The target is an antibiotic biosynthesis monooxygenase from Actinomycetes.

Target sequence: MALIRTTRFTADPAEADTVLERRRQLLEALRAAFAGPTETRLIRVDERTWVDMWRWDSHETLRAALDGAPRLSEATAAFAVARDVSAEQGDVVDEDVWAG

Starting nanobody, numbered sequentially along the chain: EVQLLESGGGLVQPGGSLRLSCAASGFSVSDYNVSWVRQAPGKGPEWVSGISGDNGATYYARSVKGRFTISRDNSKNTLYLQMNSLRAEDTAVYYCARLDLSSDSPNSSGGFAYRGQGTLVTVSS

Predicted starting complex, target first:
Amino acid sequence: MALIRTTRFTADPAEADTVLERRRQLLEALRAAFAGPTETRLIRVDERTWVDMWRWDSHETLRAALDGAPRLSEATAAFAVARDVSAEQGDVVDEDVWAG
Amino acid sequence: EVQLLESGGGLVQPGGSLRLSCAASGFSVSDYNVSWVRQAPGKGPEWVSGISGDNGATYYARSVKGRFTISRDNSKNTLYLQMNSLRAEDTAVYYCARLDLSSDSPNSSGGFAYRGQGTLVTVSS
């Protein structure tokens, strides 16, 4: 069953470009080593507050990534610019994509 | 069982130095990315410095770069933080942490797990 892990954090506005760049590097490293995330959305709620939603095809693929990612320097680098980080996750029980 | 035990904190004057230690057990500090994280009164956790398990690279928050040095001794399975030129804003409880993204962690403050009580650093005249 697919699921979304959502991470909320704050960052210094001066570090916004660093947040984006380190996120891109982490996504590349994760997708090279694991089977996902399959889709992500990064939301900027205000100058300091970000919400990042990552979709995974299964609990197994997310667990593998959560267990392995702490060994990646890209993961440490990405989380290093964030403060007040919290995460939650839930199963995708309905979704709709408007393709036209 | 993974454990991280911090020590070396204390009261120090501005401009002073301290060296923090983190004794690790249940894993090798050379196999994982391990970091120092601090929490000042009334604030959320702030990542301070990290050392990569895969290549030994060191990383620093901008607020401490040039003043703090992270290191490890693999034979003692111990992580260190040398803190120089300390300032009042460095006052915090310091934890060593391994990045832990499990939703089941009771100390999962958004990816940095804390395994001990931490060590208090107070910088005051």

All structures and binding effects described here come from computation rather than experiment.

## S52E, L99Y and F112R

What happens when the binder takes S52E in CDR2, with L99Y and F112R in CDR3?

Prediction: The combination is expected to reduce affinity. It adds two charges and an aromatic hydroxyl, but neither it nor the starting nanobody can be placed reliably on the target, so contacts offer no explanation. The starting design remains the parent sequence.

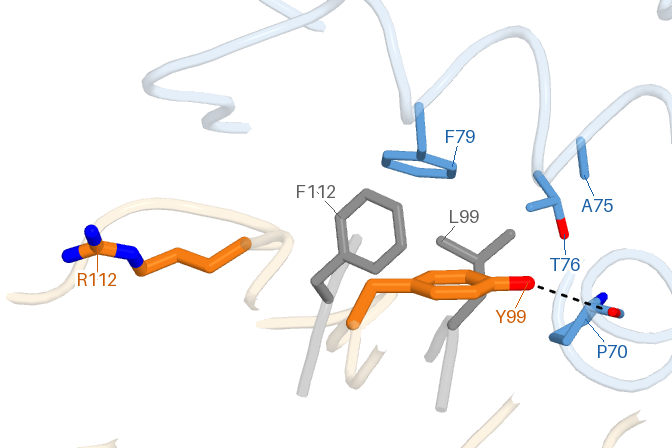
L99Y and F112R near target Pro70, Ala75, Thr76 and Phe79, with old side chains gray, new ones orange and target residues blue. The close-ups each come from a single predicted structure, whose polar contacts are dashed; the text goes by what most predictions agree on, which may be fewer bonds.

## N33I

How does N33I, which trades a polar amide in CDR1 for a branched hydrocarbon, affect binding?

Prediction: Affinity is expected to stay about the same. The binding mode remains uncertain, and the parent sequence is unchanged.

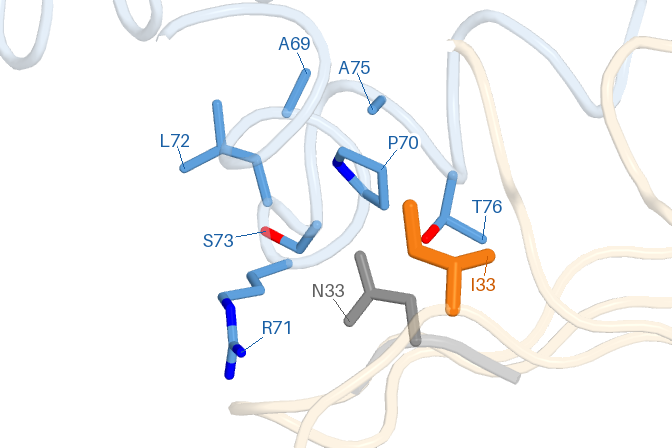
N33I beside target residues including Pro70, Arg71 and Thr76.

## L99V, L101P and F112G

What does trimming CDR3 with L99V, L101P and F112G do?

Prediction: This variant is predicted to be damaging and is dropped. It removes hydrophobic surface and alters backbone flexibility, though without a dependable complex the cause is unknown.

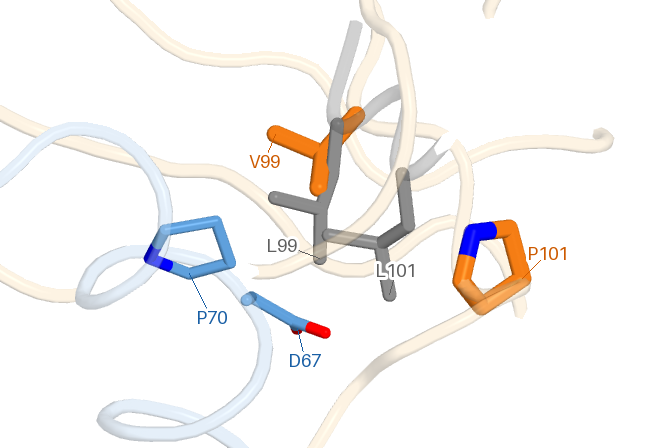
L99V and L101P near target Asp67 and Pro70, with the old binder overlaid on the new pose.

## S52T, D54L and F112Y

How do S52T and D54L in CDR2 fare alongside F112Y in CDR3?

Prediction: Lower affinity is expected, so none is kept. CDR2 becomes more hydrophobic and CDR3 gains a hydroxyl, but no clear binding mode emerges.

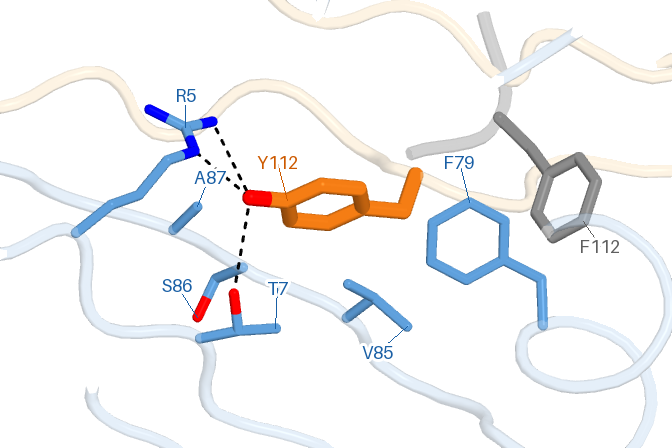
F112Y with target residues including Arg5, Phe79 and Val85.

## Y32W, S52Q and L101E

What if Y32W, S52Q and L101E change all three binder loops at once?

Prediction: Together they are predicted to be damaging, and the parent sequence stands. Two side chains grow and a leucine becomes acidic, but the complex is too uncertain to show which matters.

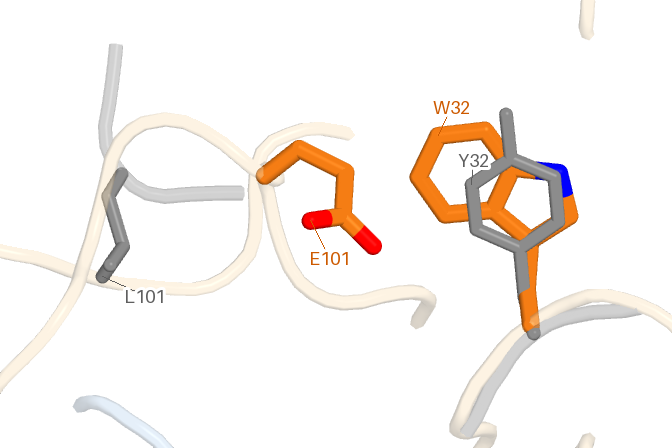
L101E and Y32W, with the old binder overlaid on the new pose.

## Y59R and L99R

What comes of placing arginines in CDR2 and CDR3 through Y59R and L99R?

Prediction: The pair is expected to reduce affinity and is set aside. Flexible, charged side chains replace good packing groups, again with no trustworthy contacts to interpret.

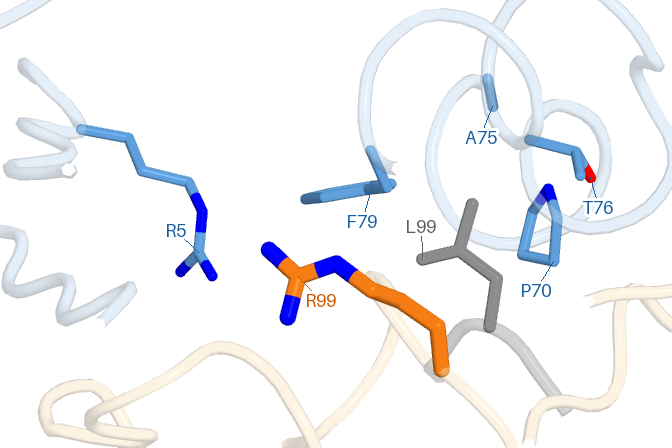
L99R among target Arg5, Pro70, Ala75, Thr76 and Phe79.

## N33A, D54N and N107S

How does the binder respond to N33A, D54N and N107S, one in each loop?

Prediction: This variant is expected to enhance affinity greatly and becomes the parent sequence. A well-defined complex now appears. Binder Ala33 forms a backbone-to-backbone hydrogen bond with target Pro70 and rests against target Thr76. Binder Asn54 hydrogen bonds to the backbone of target Ser73, while binder Ser107 has no consistent partner.

A small alanine may let CDR1 approach closely enough to pair backbones, which isoleucine perhaps cannot. The three substitutions arrive together, however, so none earns individual credit.

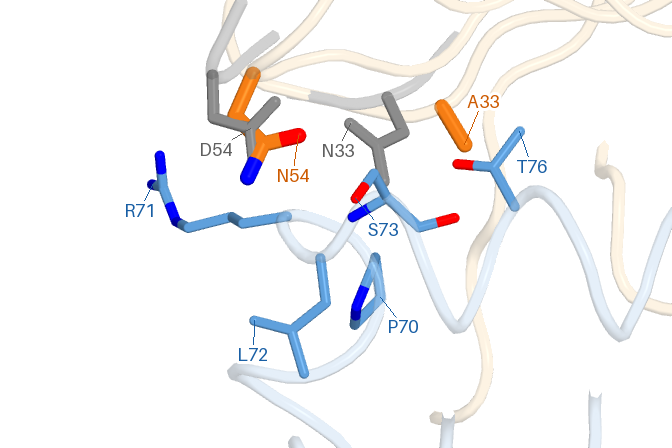
N33A and D54N beside target Pro70, Arg71, Leu72, Ser73 and Thr76.

## S52F

What does S52F, an aromatic ring in CDR2, do to this interface?

Prediction: It is predicted to be severely damaging. Binder Ser52 sits against target Ser73 and Thr76, and with phenylalanine the defined binding mode disappears. The space probably suits only a small residue, consistent with the earlier losing variants containing glutamate, threonine or glutamine here. Serine stays.

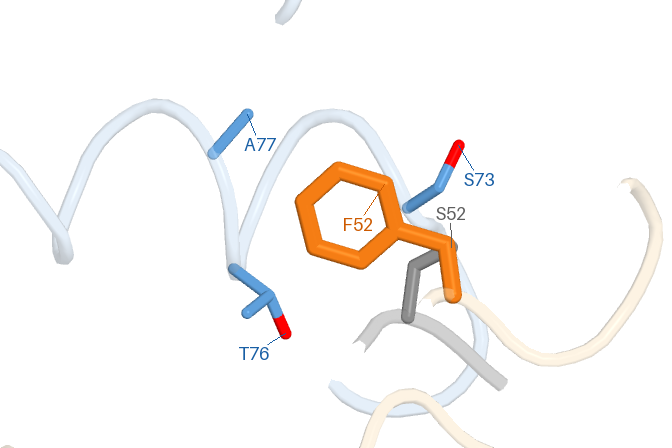
S52F next to target Ser73, Thr76 and Ala77.

## L101V

What happens when L101V shortens a CDR3 side chain by one carbon?

Prediction: A large loss of affinity is expected, so leucine is retained. Binder Leu101 nestles against a hydrophobic patch formed by target Leu66, Pro70 and Phe79, whereas the valine variant has no reliable placement. Valine is also hydrophobic, but it branches nearer the backbone and probably cannot reach across the patch.

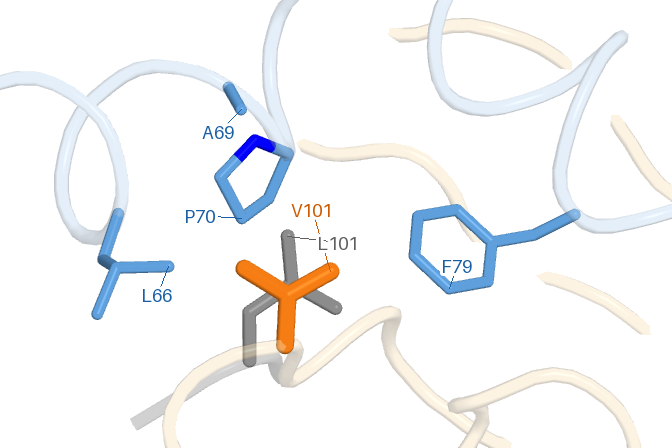
L101V with target Leu66, Ala69, Pro70 and Phe79.

## N54D and A57S

What follows if N54D restores the CDR2 aspartate and A57S adds a hydroxyl nearby?

Prediction: The pair is predicted to be tolerated, without displacing the parent sequence. Like asparagine, binder Asp54 hydrogen bonds to the backbone of target Ser73. It also bonds to that serine's side chain, pairs backbones with target Arg71, and packs against target Leu72 and Ser73. Repulsion from nearby target Glu74 may cancel these gains. Binder position 57 makes no lasting contact either way.

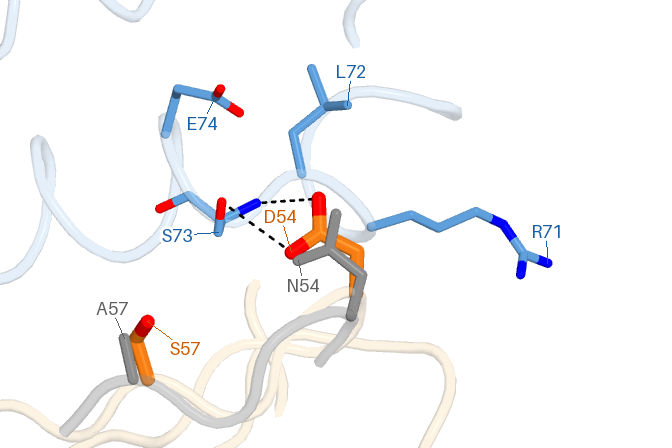
N54D and A57S with target Arg71, Leu72, Ser73 and Glu74.

## D104T and G111P

How do D104T and G111P, which remove a charge and restrict the backbone, affect CDR3?

Prediction: They are predicted to be advantageous, and both join the parent sequence. Neither old residue engages the target consistently. Now binder Thr104 packs against target Ala87 and hydrogen bonds with it backbone to backbone, while binder Pro111 lies against target Phe79 and Val85.

The intervening loop engages too: binder Pro106 meets target Ser86, and binder Ser107 pairs its backbone with those of target Asp84 and Val85. The substitutions may jointly favor a loop shape that follows this target strand.

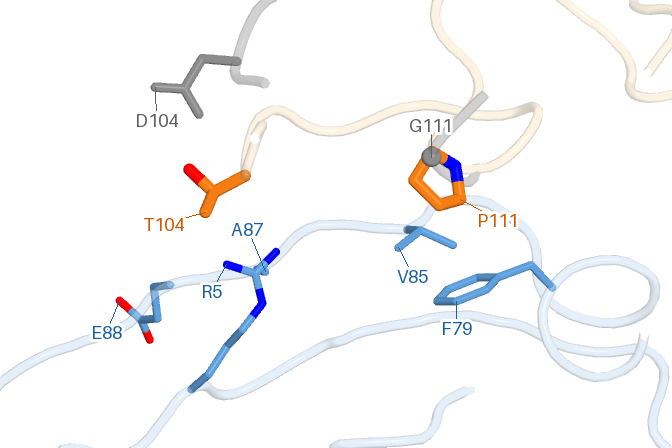
D104T and G111P near target Phe79, Val85 and Ala87, with the old binder overlaid on the new pose.

## N55D, A57S and S105K

What is the effect of N55D and A57S in CDR2, plus S105K in CDR3?

Prediction: Little change in affinity is expected, and they are not adopted. Binder residue 55 hydrogen bonds to target Ser73 as either asparagine or aspartate, and binder residue 57 still lacks a steady partner. Binder Lys105, like the serine it replaces, only grazes target Val85 and Ser86. The new charges seem to find nothing extra to grip.

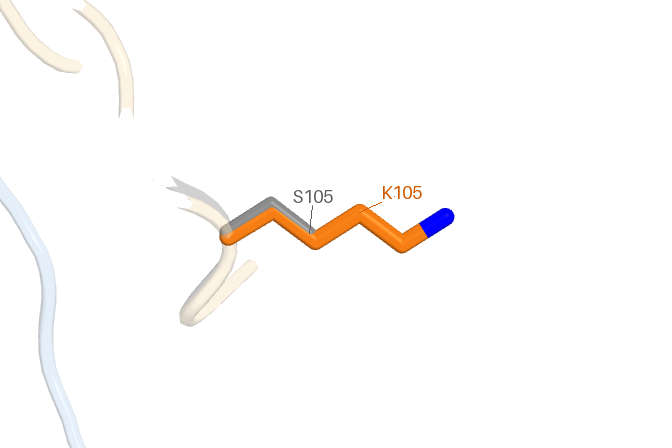
A close view of S105K on the binder.

## S103G

What happens when S103G removes a small CDR3 side chain?

Prediction: This substitution is expected to reduce affinity and is rejected. Binder Ser103 only brushes target Arg5, but glycine loses that touch, and the backbone hydrogen bond between binder Ser108 and target Asp84 also goes. Glycine's flexibility may loosen the loop well beyond its own position.

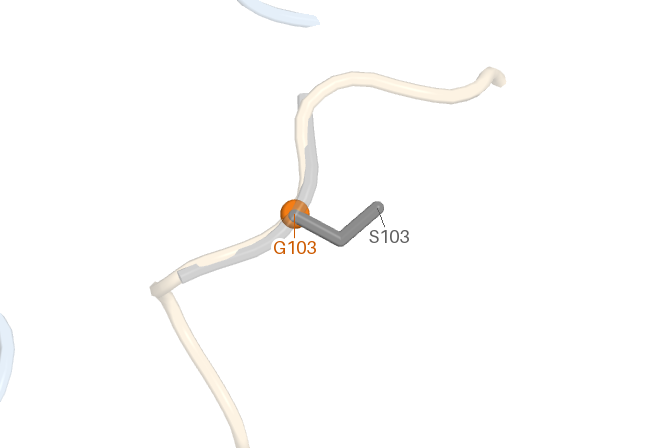
A close view of S103G on the binder.

## D31P and S102N

How does the binder fare with D31P in CDR1 and S102N in CDR3?

Prediction: The variant is predicted to be highly damaging and is discarded. Binder Asp31 forms a salt bridge with target Arg71, which proline can only lean against. Binder Asn102 gains a hydrogen bond to target Asp67, where serine merely skims target Arg63.

Elsewhere, binder Tyr32 loses its packing against target Pro70 and Arg71. Binder Ser52 gives up target Thr76 but bonds to the backbone of target Ser73, and binder Asn54 picks up contact with target Arg71. The lost charge pair and disturbed CDR1 plausibly outweigh the gains, though neither substitution is tested alone.

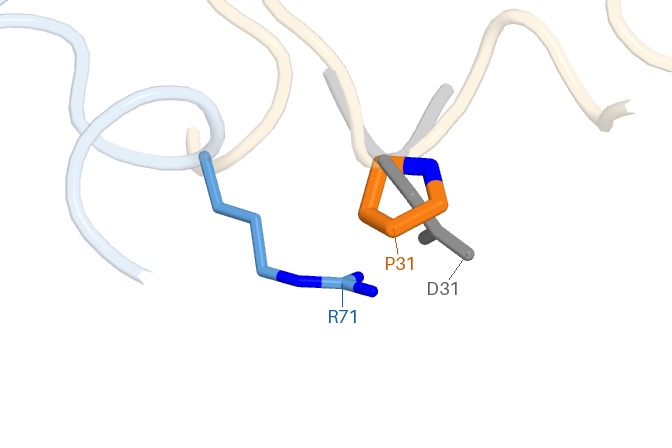
D31P beside target Arg71.

## Y59F

What does removing a single CDR2 hydroxyl with Y59F do?

Prediction: It is expected to reduce affinity sharply, so tyrosine remains. Binder Tyr59 lies against target Arg22, Thr76, Ala77 and Ala80, while phenylalanine contacts target Ser73 and Ala77. Binder Ser52 also loses target Thr76, binder Leu101 loses target Leu66, and binder Ser108 loses its backbone bond to target Asp84. The hydroxyl may help seat the ring and thus the whole binder, although no specific hydrogen bond explains its role.

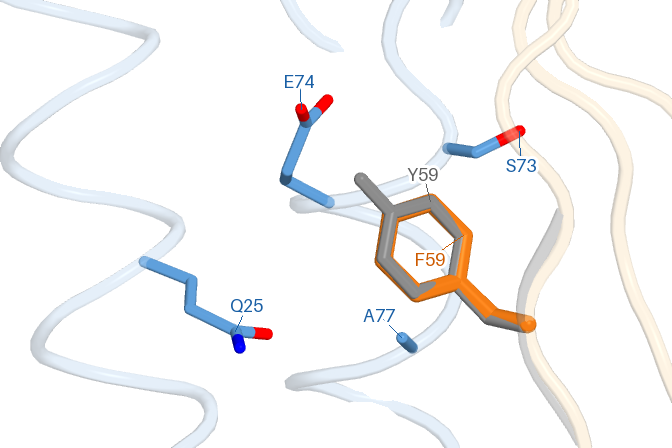
Y59F near target Gln25, Ser73, Glu74 and Ala77, with the old binder overlaid on the new pose.

## N54H and L101Y

What if N54H and L101Y bring rings into CDR2 and CDR3?

Prediction: A steep drop in affinity is expected, and neither is kept. In the parent sequence, binder Asn54 packs and hydrogen bonds with target Ser73. Binder Leu101 covers target Leu66, Pro70 and Phe79, and its backbone bonds to target Arg5. The variant has no dependable binding mode. Given the valine result, the patch may need leucine's particular shape, but histidine could also contribute.

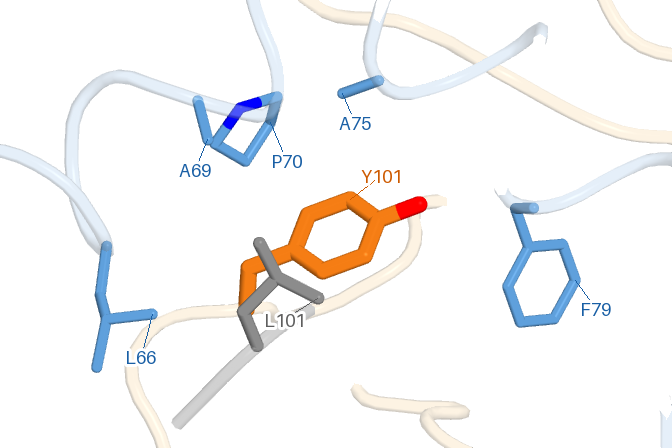
L101Y among target Leu66, Ala69, Pro70, Ala75 and Phe79.

## V34T

How does V34T, which swaps a methyl for a hydroxyl in CDR1, affect binding?

Prediction: It is predicted to be advantageous and is carried forward. Neither residue makes steady contact with the target, so contacts do not explain the gain. An indirect effect on neighboring binder Tyr32 and Ala33 is possible.

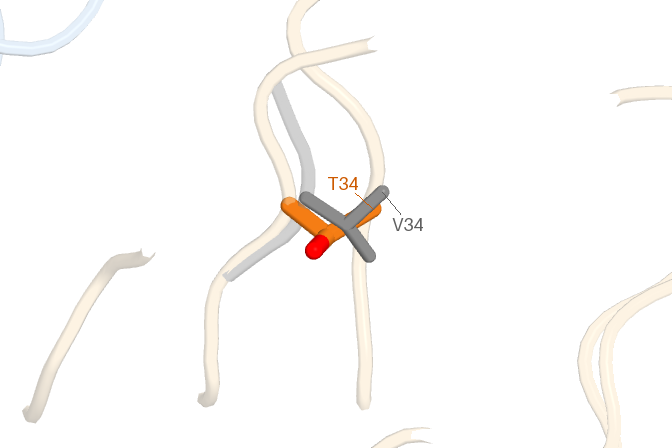
A close view of V34T on the binder.

## What this target wants

The best design carries N33A, V34T, D54N, D104T, N107S and G111P. It has a confidently modelled interface and is predicted to bind far better than the starting nanobody.

Final sequence: EVQLLESGGGLVQPGGSLRLSCAASGFSVSDYATSWVRQAPGKGPEWVSGISGNNGATYYARSVKGRFTISRDNSKNTLYLQMNSLRAEDTAVYYCARLDLSSTSPSSSGPFAYRGQGTLVTVSS

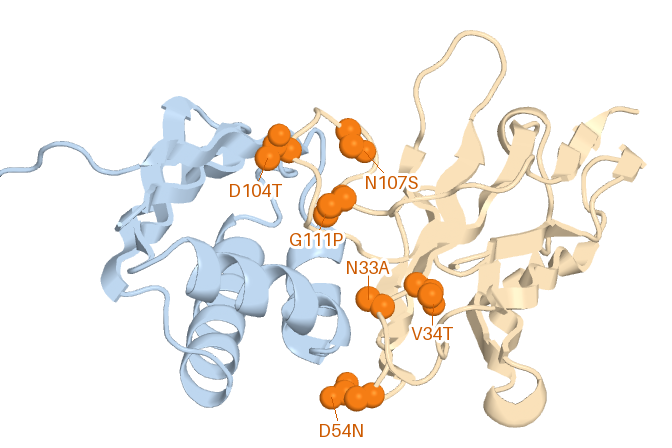
The final complex, with the target pale blue, the binder pale orange and side chains that differ from the start as orange spheres.

The predictions favor well-fitted hydrophobic side chains around target Pro70 and Phe79, supplied by binder Leu99, Leu101 and Pro111. They also favor a CDR3 shape that lets binder Thr104, Ser107 and Ser108 pair backbones with the target stretch from Asp84 to Ala87.

Along target Pro70 to Ala80, the preferred binder combines small residues at 33 and 52 with tyrosines at 32 and 59, retaining Asp31 and placing threonine at 34. The framework contributes too, with binder Trp47 against target Ala80 and Arg83, and binder Arg62 in a salt bridge with target Asp12.

Binder positions 54, 55, 57 and 105 appear to accept some polar substitutions. The predictions argue against bulk at 52, replacing leucine at 101, removing the hydroxyl at 59, glycine at 103, and proline at 31 combined with asparagine at 102.